This is a computed starting design, a 67-residue minibinder, set against an RNA-processing protein from Archaea. Each variant below carries one or two substitutions in the current best design, called the template. A variant predicted to be better becomes the new template; otherwise the template stays as it was. Structures and outcomes alike come from computation, not measurement, so real binding could turn out differently.

Target sequence: MDGRLSFNIPRERIGVLIGRGGEVKEHIERSLRVSLKVDSVLGVVEVEGLDSNPMNVWRARDVILAIGRGFPPEKAFKLISSDEHLLEVIDLRSILGRSENAIKRVKGRIIGREGKTRRIIEEVAGVDVSVYGHTVSIIGLYENVVIARDAIKMLIEGKTHATVYRFLSERRRELKKLSKTKLWE

Starting design: SLDYAISQLTDEDKFFLQHVFQKIERRIKRAKRELDRLGAGGAAKQFVDDPEEALNALFRKIYFGED

The predicted pose of the binder on its target:
């Protein structure tokens, strides 16, 4: 059926998606003009558009996935409040296979000691990052997400943290130069 | 063909295209609001198809697989 999506999120995240008194679910439904059906037993969420705007159905999908990938609703709602914010989900299993040790090691590199690396990525690239289960997810403006994604891929590949931080700084500086010459923003 | 071209899109292409679709939608909506402010919205409809409807149709085809 047109304008309908069905997908899974982790069952333990369903409560966060619904929110206290259903308020998170209701905010998504009202803001994007969608209907959400949640099966808490199966972890299945169905999104149906209440109007002819398929991009809002896709935005709803992204908000729900962001919550499922460990973002608090407050951060996931940036995908609603700003039509320029996007969600990227990096599936570590697709890159590293089912090796629990490899995934754990890579997650540790992305987070860093006391969360330092994740904070640097967030601050320098201008994004929000969530490391949850077997995924690393990014919310931000398109160009910022691309920078953060590339930095995270470098960490997955085993590049030193110093190399990654230099990359972040250089790419962020270059992006700021280019944004001053854009004529259509 | 369009179906073939769509079948060749990577996940990275679709992430970029989502960005582009959202930008175009915003600009169409701005243009519509400005025409309404000037009292020209109704008159303009007689000369063009609704570009937002065309944008939505293409988005459905790429992301929902609808014809």
């Amino acid at each position: 059926m047109d304008g309908r999506l069905s997908f899974n999120i982790p069952r333990e995240r369903i409560g966060v998606l619904i929110g206290r008194g259903g308020e998170v679910k209701e905010h998504i439904e009202r803001s994007l003009r969608v209907s959400l059906k949640v099966d808490s037993v199966l972890g299945v969420v169905e999104v149906e558009g209440l109007d002819s705007n398929p991009m809002n159905v896709w935005r709803a999908r992204d908000v729900i996935l962001a919550i499922g990938r460990g973002f608090p609703p407050e951060k996931a709602f940036k995908l609603i409040s700003s039509d320029e914010h996007l969600l990227e989900v990096i599936d570590l299993r697709s890159i590293l296979g089912r090796s629990e040790n490899a995934i754990k090691r890579v997650k540790g590199r992305i987070i860093g000691r006391e969360g330092k690396t994740r904070r640097i990525i967030e601050e320098v690239a201008g994004v929000d990052v969530s490391v949850y289960g077997h995924t690393v997810s990014i919310i931000g403006l398109y160009e910022n997400v691309v920078i953060a994604r590339d930095a995270i891929k470098m960490l997955i590949e085993g590049k030193t943290h110093a190399t990654v931080y230099r990359f972040l700084s250089e790419r962020r500086r270059e992006l700021k130069k280019l944004s001053k010459t854009k004529l259509w923003e | 063909s369009l179906d073939y071209a769509i079948s060749q899109l990577t996940d990275e292409d679709k992430f970029f295209l989502q960005h582009v679709f959202q930008k175009i939608e915003r600009r169409i909506k701005r243009a519509k609001r400005e025409l309404d402010r000037l009292g020209a919205g109704g008159a303009a409809k007689q000369f063009v198809d609704d570009p937002e409807e065309a944008l939505n149709a293409l988005f459905r085809k790429i992301y929902f697989g609808e014809d």

Q: How does the starting design sit on the target?

A: In the model, two binder helices do the work. Helix 2 runs past both greasy and charged parts of the target. Its F15 lies against the target's L86, E88, Y142 and V145, F16 against Y142, and F21 against M55. Around them, polar side chains reach out: E12 pairs with the target's R149, Q18 hydrogen-bonds to D62, E25 holds N53 and R59, and R26 pairs with D83 and E84. Helix 3 covers a neighbouring patch, where F59, Y63 and F64 gather around the target's P54 and W58, L55 touches M55, and R60 hydrogen-bonds to the backbone of S52.

## F15Q + Q18R

Q: Both positions are on helix 2. What happens when F15 becomes a polar glutamine and Q18 a charged arginine?

A: The variant is expected to be a weaker binder than the template. F15 rests on the target's L86, E88, Y142 and V145; Q15 keeps L86 and gains hydrogen bonds to E88 and the backbone of L87, but leaves Y142 and V145. R18 forms a salt bridge with the target's D62 and reaches W58. The new polar contacts apparently don't repay the lost aromatic surface, though the pair can't be separated.

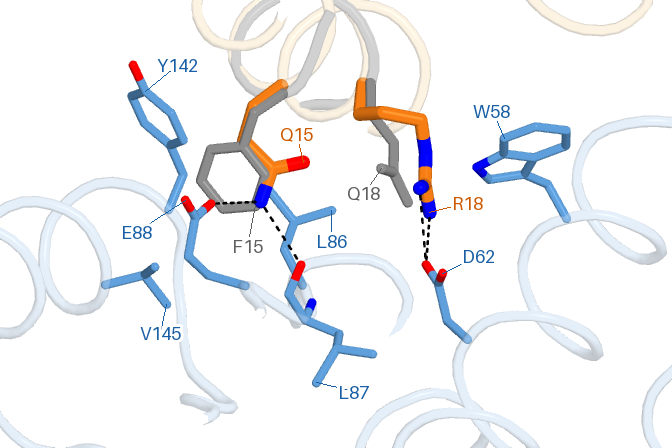
Close-up of F15Q + Q18R, with old side chains in gray, new ones in orange, and the target's W58, D62, L86, L87, E88, Y142 and V145 in blue. Each close-up shows one of several predicted models, with close polar atoms joined by dashes; the text goes by what most predictions agree on, which may be fewer bonds.

## R26Y

Q: R26 faces an acidic loop of the target from helix 2. Can tyrosine take its place?

A: The substitution is predicted to be harmful. R26 makes salt bridges with the target's D83 and E84, while Y26 only rests against D83. A likely reason is charge: tyrosine is neutral at ordinary pH and can't answer two acidic residues as arginine does.

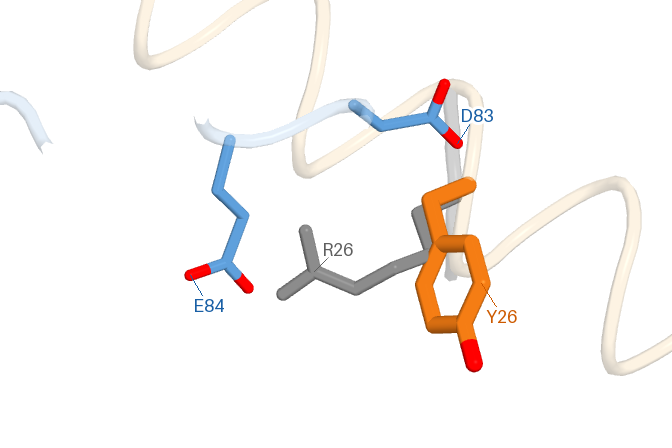
Close-up of R26Y beside the target's D83 and E84.

## F15S + F16W

Q: What if helix 2 trades F15 for a small serine and F16 for a larger tryptophan?

A: By the model, this variant is less likely to bind than the template. S15 keeps a hydrogen bond to the target's E88 but gives up the hydrophobic contact with L86, Y142 and V145. W16 still lies against Y142, as F16 does. Elsewhere, the binder's E25 loses its salt bridge with the target's R59. Serine is probably too small to fill the space phenylalanine leaves, but the share owed to W16 is unknown.

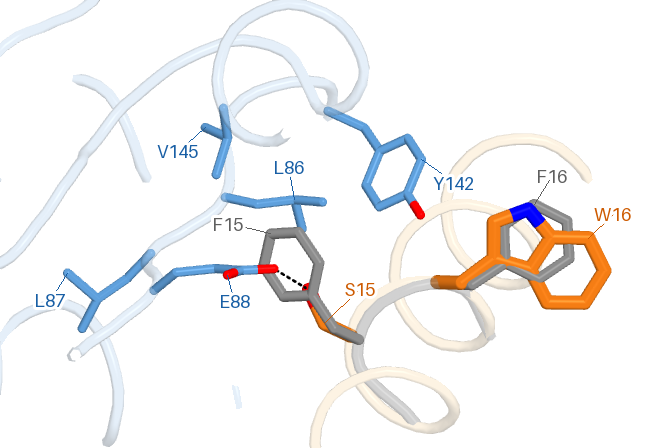
Close-up of F15S + F16W with the target's L86, L87, E88, Y142 and V145.

## R27K + E66N

Q: R27 is on helix 2 and E66 in the loop near the binder's end. Does changing both matter?

A: The pair is predicted to be harmless, neither gain nor loss, and the template stays. R27 only grazes the target's E185, and K27 has no steady contact. E66 sits near the target's D2, a like charge, and N66 removes that clash without finding a partner. Side chains with so little hold on the target plausibly have little to lose.

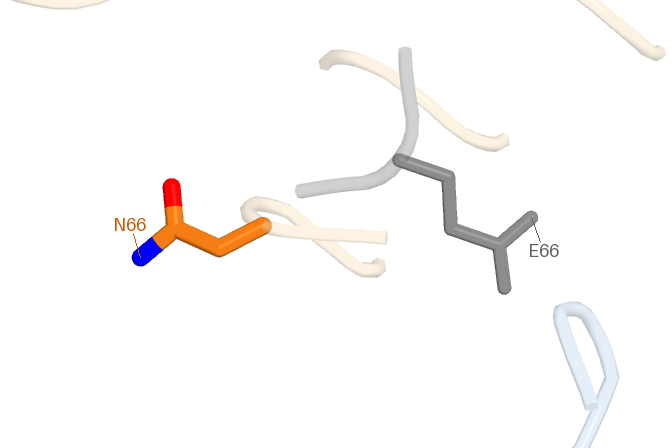
Close-up of E66N, with the old binder laid onto the new pose and no target residue close enough to be drawn.

## F59Y + R60T

Q: On helix 3, F59 gains a hydroxyl as tyrosine while R60 shrinks to threonine. How does the variant fare?

A: The modelled interface deteriorates. Y59 stays against the target's P54, M55 and W58, just as F59 does. R60, however, hydrogen-bonds to the backbone of S52 and covers P54, whereas T60 makes only faint contact with D2 and P54. The shorter side chain may account for part of the loss, but a cost from the new hydroxyl can't be excluded.

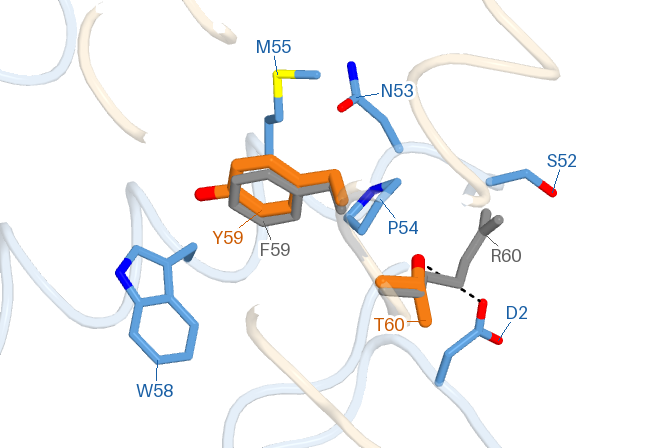
Close-up of F59Y + R60T with the target's D2, S52, N53, P54, M55 and W58.

## F21H

Q: F21 meets the target's M55 from helix 2. Would histidine, also a flat ring, serve as well?

A: This substitution is computed to be very unfavorable. H21 still lies against M55, so the listed contact survives and doesn't explain the size of the drop. One plausible reason is polarity: histidine is less at home than phenylalanine beside a greasy methionine.

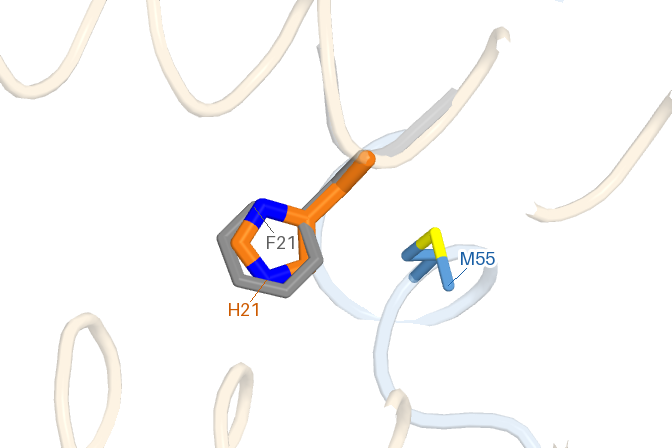
Close-up of F21H at the target's M55.

## R60H

Q: R60 changes again on helix 3, this time alone and to histidine. What does the model say?

A: The outcome is about level with the template, so the substitution is predicted to be harmless but isn't carried forward. H60 gives up the hydrogen bond to the backbone of the target's S52, yet finds another to the backbone of D2. It also stays against P54 and touches M1. The new contacts seem to make up for the old one.

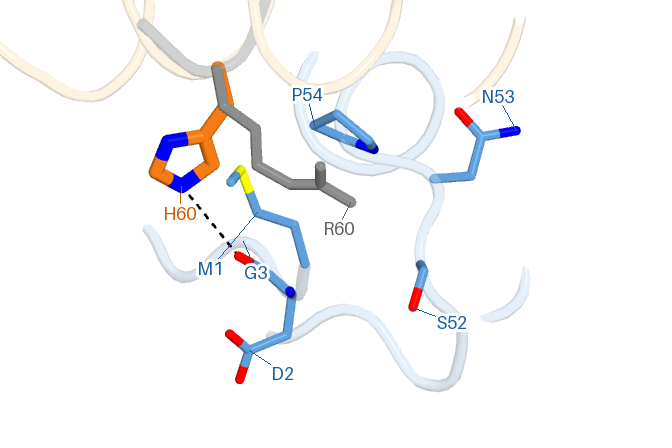
Close-up of R60H with the target's M1, D2, G3, S52, N53 and P54.

## E12K + L55K

Q: Two lysines go in, one replacing E12 on helix 2 and the other L55 on helix 3. Where does that leave the design?

A: The modelled interface improves, and both substitutions enter the template. The contacts don't explain why. E12 has a salt bridge with the target's R149, while K12 places a like charge near it, which alone should be a drawback. K55 still lies against M55, as L55 does. Nearby, the binder's R26 gains a hydrogen bond to the backbone of D83, while Q22 loses its own there and H19 leaves L86. Which lysine helps remains open.

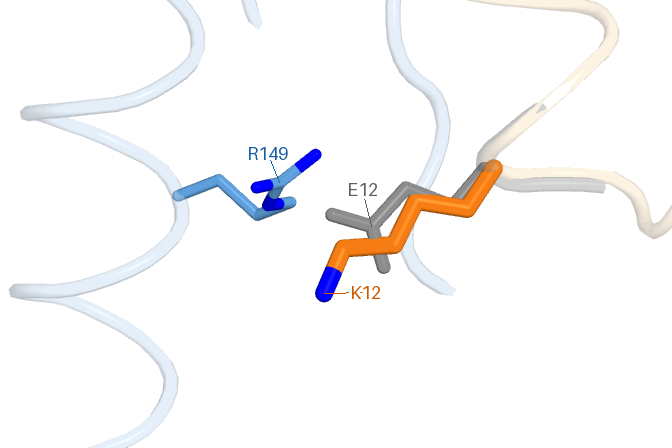
Close-up of E12K near the target's R149.

## Q18Y + F59L

Q: From the new template, Q18 on helix 2 becomes tyrosine and F59 on helix 3 becomes leucine. What follows?

A: The variant is expected to be a much weaker binder. The model settles on no reliable placement, so the new contacts can't be read. In the template, Q18 hydrogen-bonds to the target's D62 and touches L86, while F59 lies against P54, M55 and W58. Either change could be responsible.

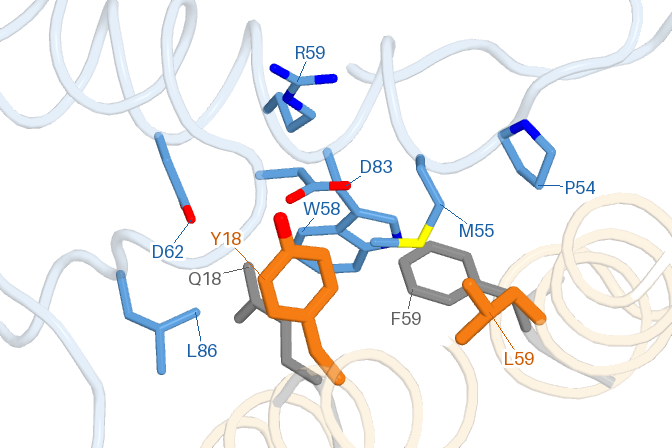
Close-up of Q18Y + F59L with the target's P54, M55, W58, R59, D62, D83 and L86.

## E25D

Q: Aspartate carries the same charge as glutamate on a shorter side chain. Is that enough at E25, on helix 2?

A: The substitution is predicted to be severely harmful. E25 hydrogen-bonds to the target's N53, forms a salt bridge with R59 and lies against M55; D25 keeps only M55. The binder's Q22 regains a hydrogen bond to the backbone of D83, but that doesn't rescue the variant. Since the charge is unchanged, the shorter reach is the likely cause.

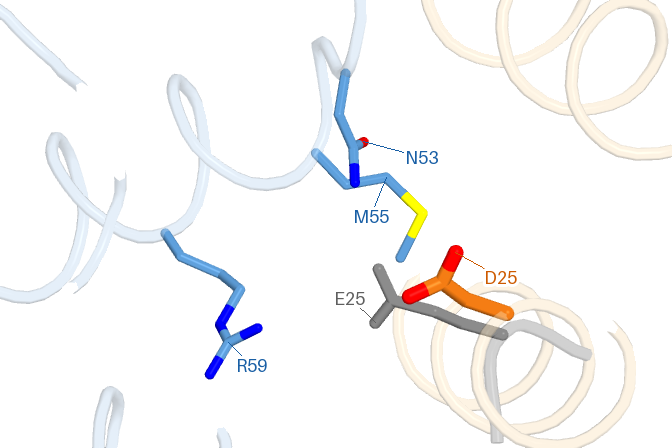
Close-up of E25D with the target's N53, M55 and R59.

## H19F + E25L

Q: What if helix 2 turns greasier, with phenylalanine at H19 and leucine at E25?

A: By the model, the variant is far less likely to bind. F19 holds the same place against the target's Y142 as H19. L25 keeps M55 but loses N53 and R59, and the binder's R26 drops its hydrogen bond to the backbone of D83. Leucine has no charge to offer R59, which may explain much of the fall, though F19 isn't tested alone.

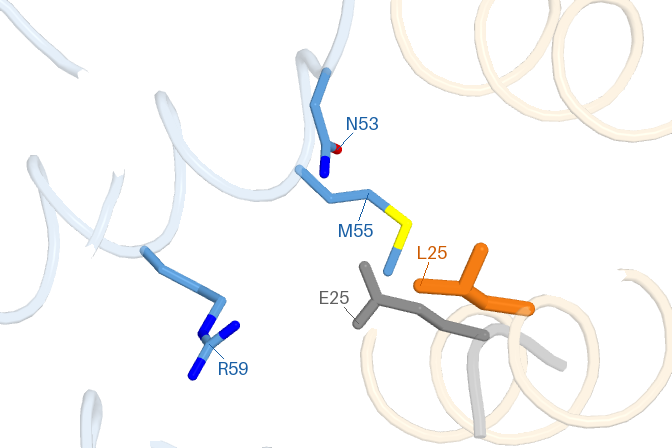
Close-up of E25L with the target's N53, M55 and R59.

## E25I + Y63W

Q: Isoleucine now replaces E25 on helix 2, and tryptophan replaces Y63 on helix 3. Does the pair hold up?

A: The modelled interface deteriorates sharply, without a trustworthy pose to examine. The template has E25 bound to the target's N53 and R59, and Y63 resting on W58. Isoleucine can't form the salt bridge with R59, a plausible part of the trouble, but the effect of W63 is hidden.

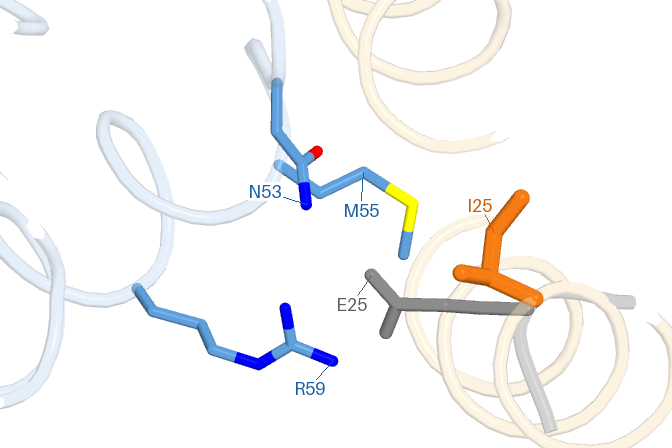
Close-up of E25I, with the variant laid onto the earlier design's pose, beside the target's N53, M55 and R59.

## N56L + Y63W

Q: Both substitutions are on helix 3, with leucine for N56 and tryptophan for Y63. How do they do together?

A: This combination is computed to be strongly unfavorable. In the template, N56 hydrogen-bonds to the backbone of the target's S52 and sits against P54. L56 keeps P54 and adds M55, but as a purely greasy side chain it can't make that hydrogen bond. W63 stays against W58, and the binder's R26 loses its hydrogen bond to the backbone of D83. The blame can't be divided.

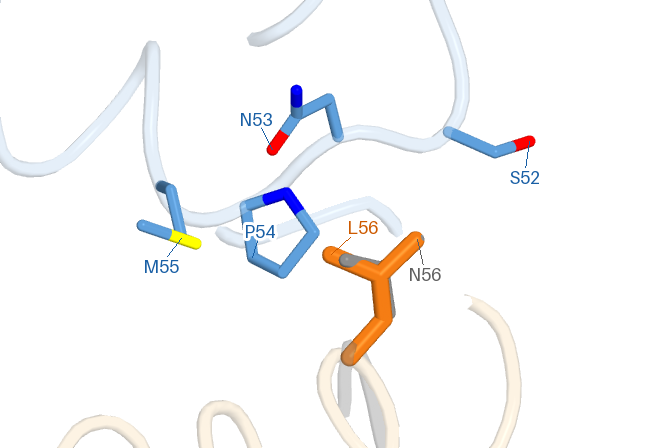
Close-up of N56L with the target's S52, N53, P54 and M55.

## R26F

Q: R26 on helix 2 is tried once more, now as phenylalanine. What does the acidic loop make of it?

A: The variant is expected to be a much weaker binder. R26 has salt bridges with the target's D83 and E84 and a hydrogen bond to the backbone of D83; F26 has no steady contact at all. The binder's H19 and Q22 pick up contacts with L86, M55 and the backbone of D83, without making up the loss. A greasy, uncharged ring is a poor match for two acids.

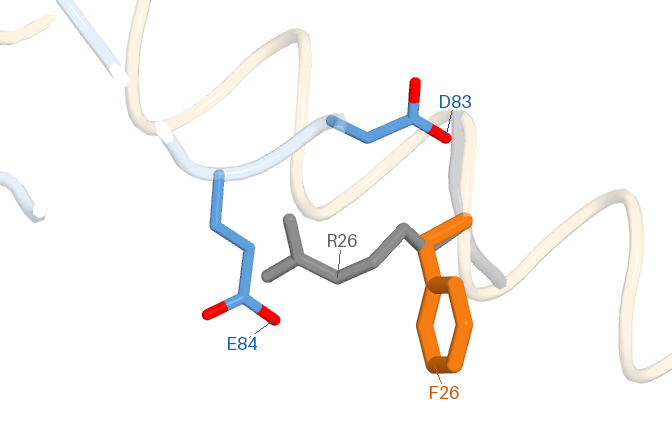
Close-up of R26F beside the target's D83 and E84.

## F21V + N56L

Q: Valine replaces F21 on helix 2 and leucine replaces N56 on helix 3. Does the design tolerate both?

A: The pair is predicted to be very harmful, and the model gives no dependable pose. In the template, F21 covers the target's M55, while N56 holds the backbone of S52 and touches P54. Valine is smaller than phenylalanine and leucine lacks asparagine's polar group, so either could contribute.

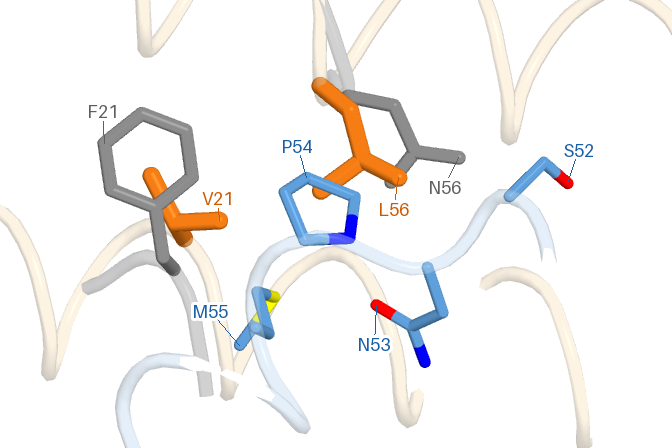
Close-up of F21V + N56L, with the variant laid onto the earlier design's pose, beside the target's S52, N53, P54 and M55.

## P51I

Q: P51 lies at the start of helix 3, without steady contact to the target. Does isoleucine there change anything?

A: It is predicted to be helpful, and I51 joins K12 and K55 in the template. I51 doesn't touch the target steadily either. The one gain listed is at a distance, where the binder's Q22 forms a hydrogen bond to the backbone of the target's H85. The contacts don't show how position 51 would bring that about.

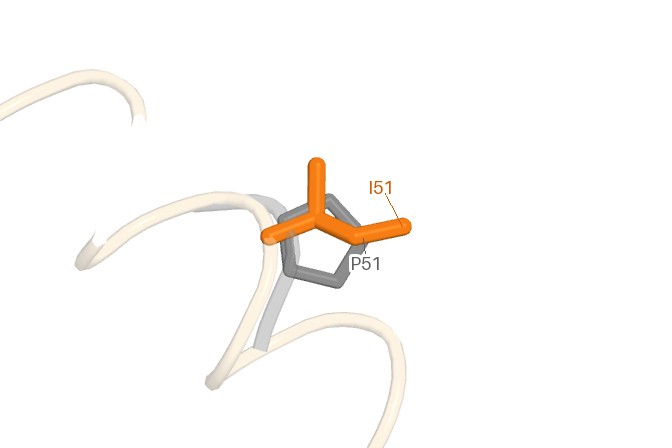
Close-up of P51I, with no target residue close enough to be drawn.

## F21D + E25Y

Q: On helix 2, F21 becomes aspartate and E25 becomes tyrosine. What is the result?

A: By the model, this variant is far less likely to bind than the template, and its pose can't be relied on. F21 normally rests on the target's M55, and E25 reaches N53 and R59 despite sitting near the like-charged D83. A charged aspartate suits a greasy methionine poorly, and tyrosine lacks glutamate's charge for R59, but the two effects can't be told apart.

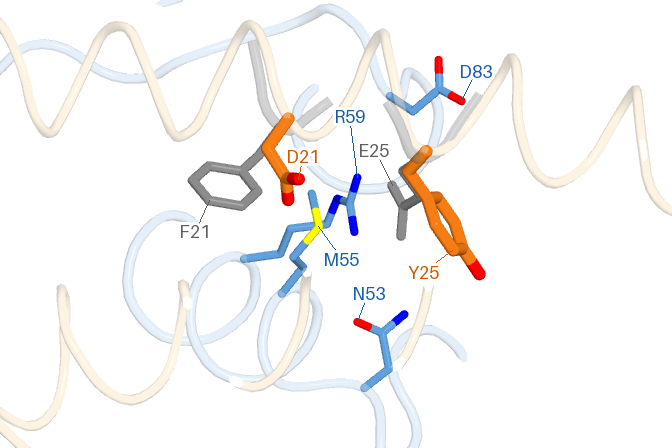
Close-up of F21D + E25Y, with the variant laid onto the earlier design's pose, beside the target's N53, M55, R59 and D83.

## Q18E + E25Q

Q: Here glutamine and glutamate trade places, giving E18 and Q25 on helix 2. Does the exchange work?

A: The modelled interface deteriorates, so the template is kept. E18 hydrogen-bonds to the target's W58 but now sits near D62, a like charge, where Q18 had a hydrogen bond. Q25 keeps M55 and loses N53 and R59, and the binder's R26 loses its salt bridge with E84. Charge is a likely theme at both positions, though their shares are unknown.

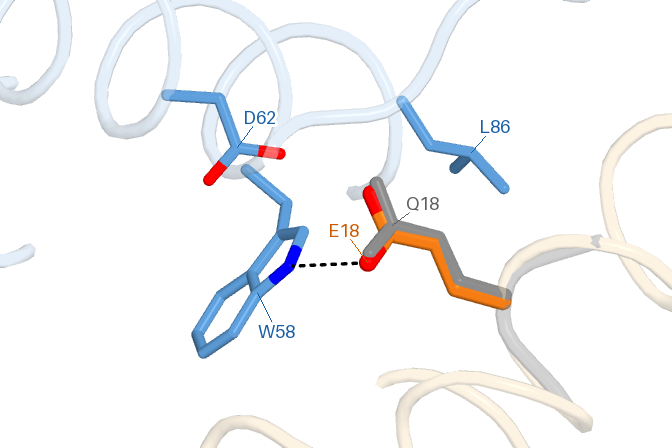
Close-up of Q18E with the target's W58, D62 and L86.

## The final design

Q: Which design ends up best?

A: The last template, which is the starting design with E12K, L55K and P51I, is predicted to be a far stronger binder than the start, with a confidently modelled interface.

Final design: SLDYAISQLTDKDKFFLQHVFQKIERRIKRAKRELDRLGAGGAAKQFVDDIEEAKNALFRKIYFGED

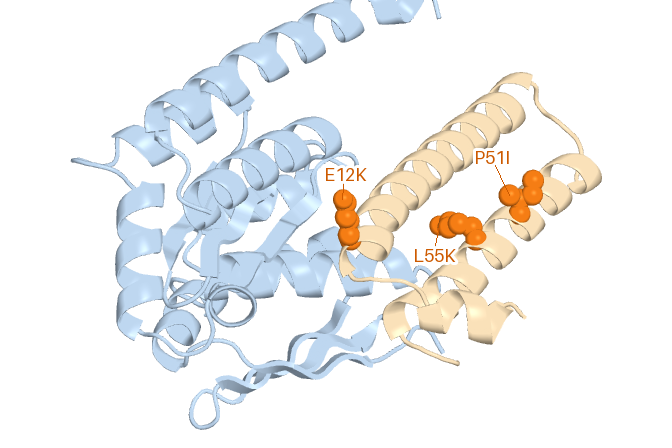
The whole final complex, with the target in pale blue, the binder in pale orange, and the side chains that differ from the start as orange spheres.

## What this target wants from a binder

Q: Which positions carry the interface, and what does each need?

A: The predictions favor keeping helix 2 much as it is. Position 25 wants glutamate: even aspartate alone fares far worse, and every other replacement loses, though always with a partner change. Position 26 wants arginine facing the target's D83 and E84, since tyrosine and phenylalanine each fail alone. Position 21 wants phenylalanine against M55; histidine alone is costly, and valine and aspartate do badly in pairs. Phenylalanine at 15 and glutamine at 18 also look worth keeping, on less certain evidence, because their replacements are only tried in pairs.

On helix 3, the predictions favor F59, N56 and Y63 near the target's P54, M55 and W58, again judged only from pairs. Position 60 is more forgiving, as histidine does about as well as arginine.

Q: What should be avoided, and where is there room to change?

A: The predictions speak against removing the charges that meet the target's R59, D83 and E84, and against polar or smaller side chains in place of F21. Room lies at the edges. R27K and E66N together cost nothing, P51I helps without touching the target, and lysines at 12 and 55 help as a pair. Those gains aren't explained by the contacts, so they are better treated as leads to test than as rules.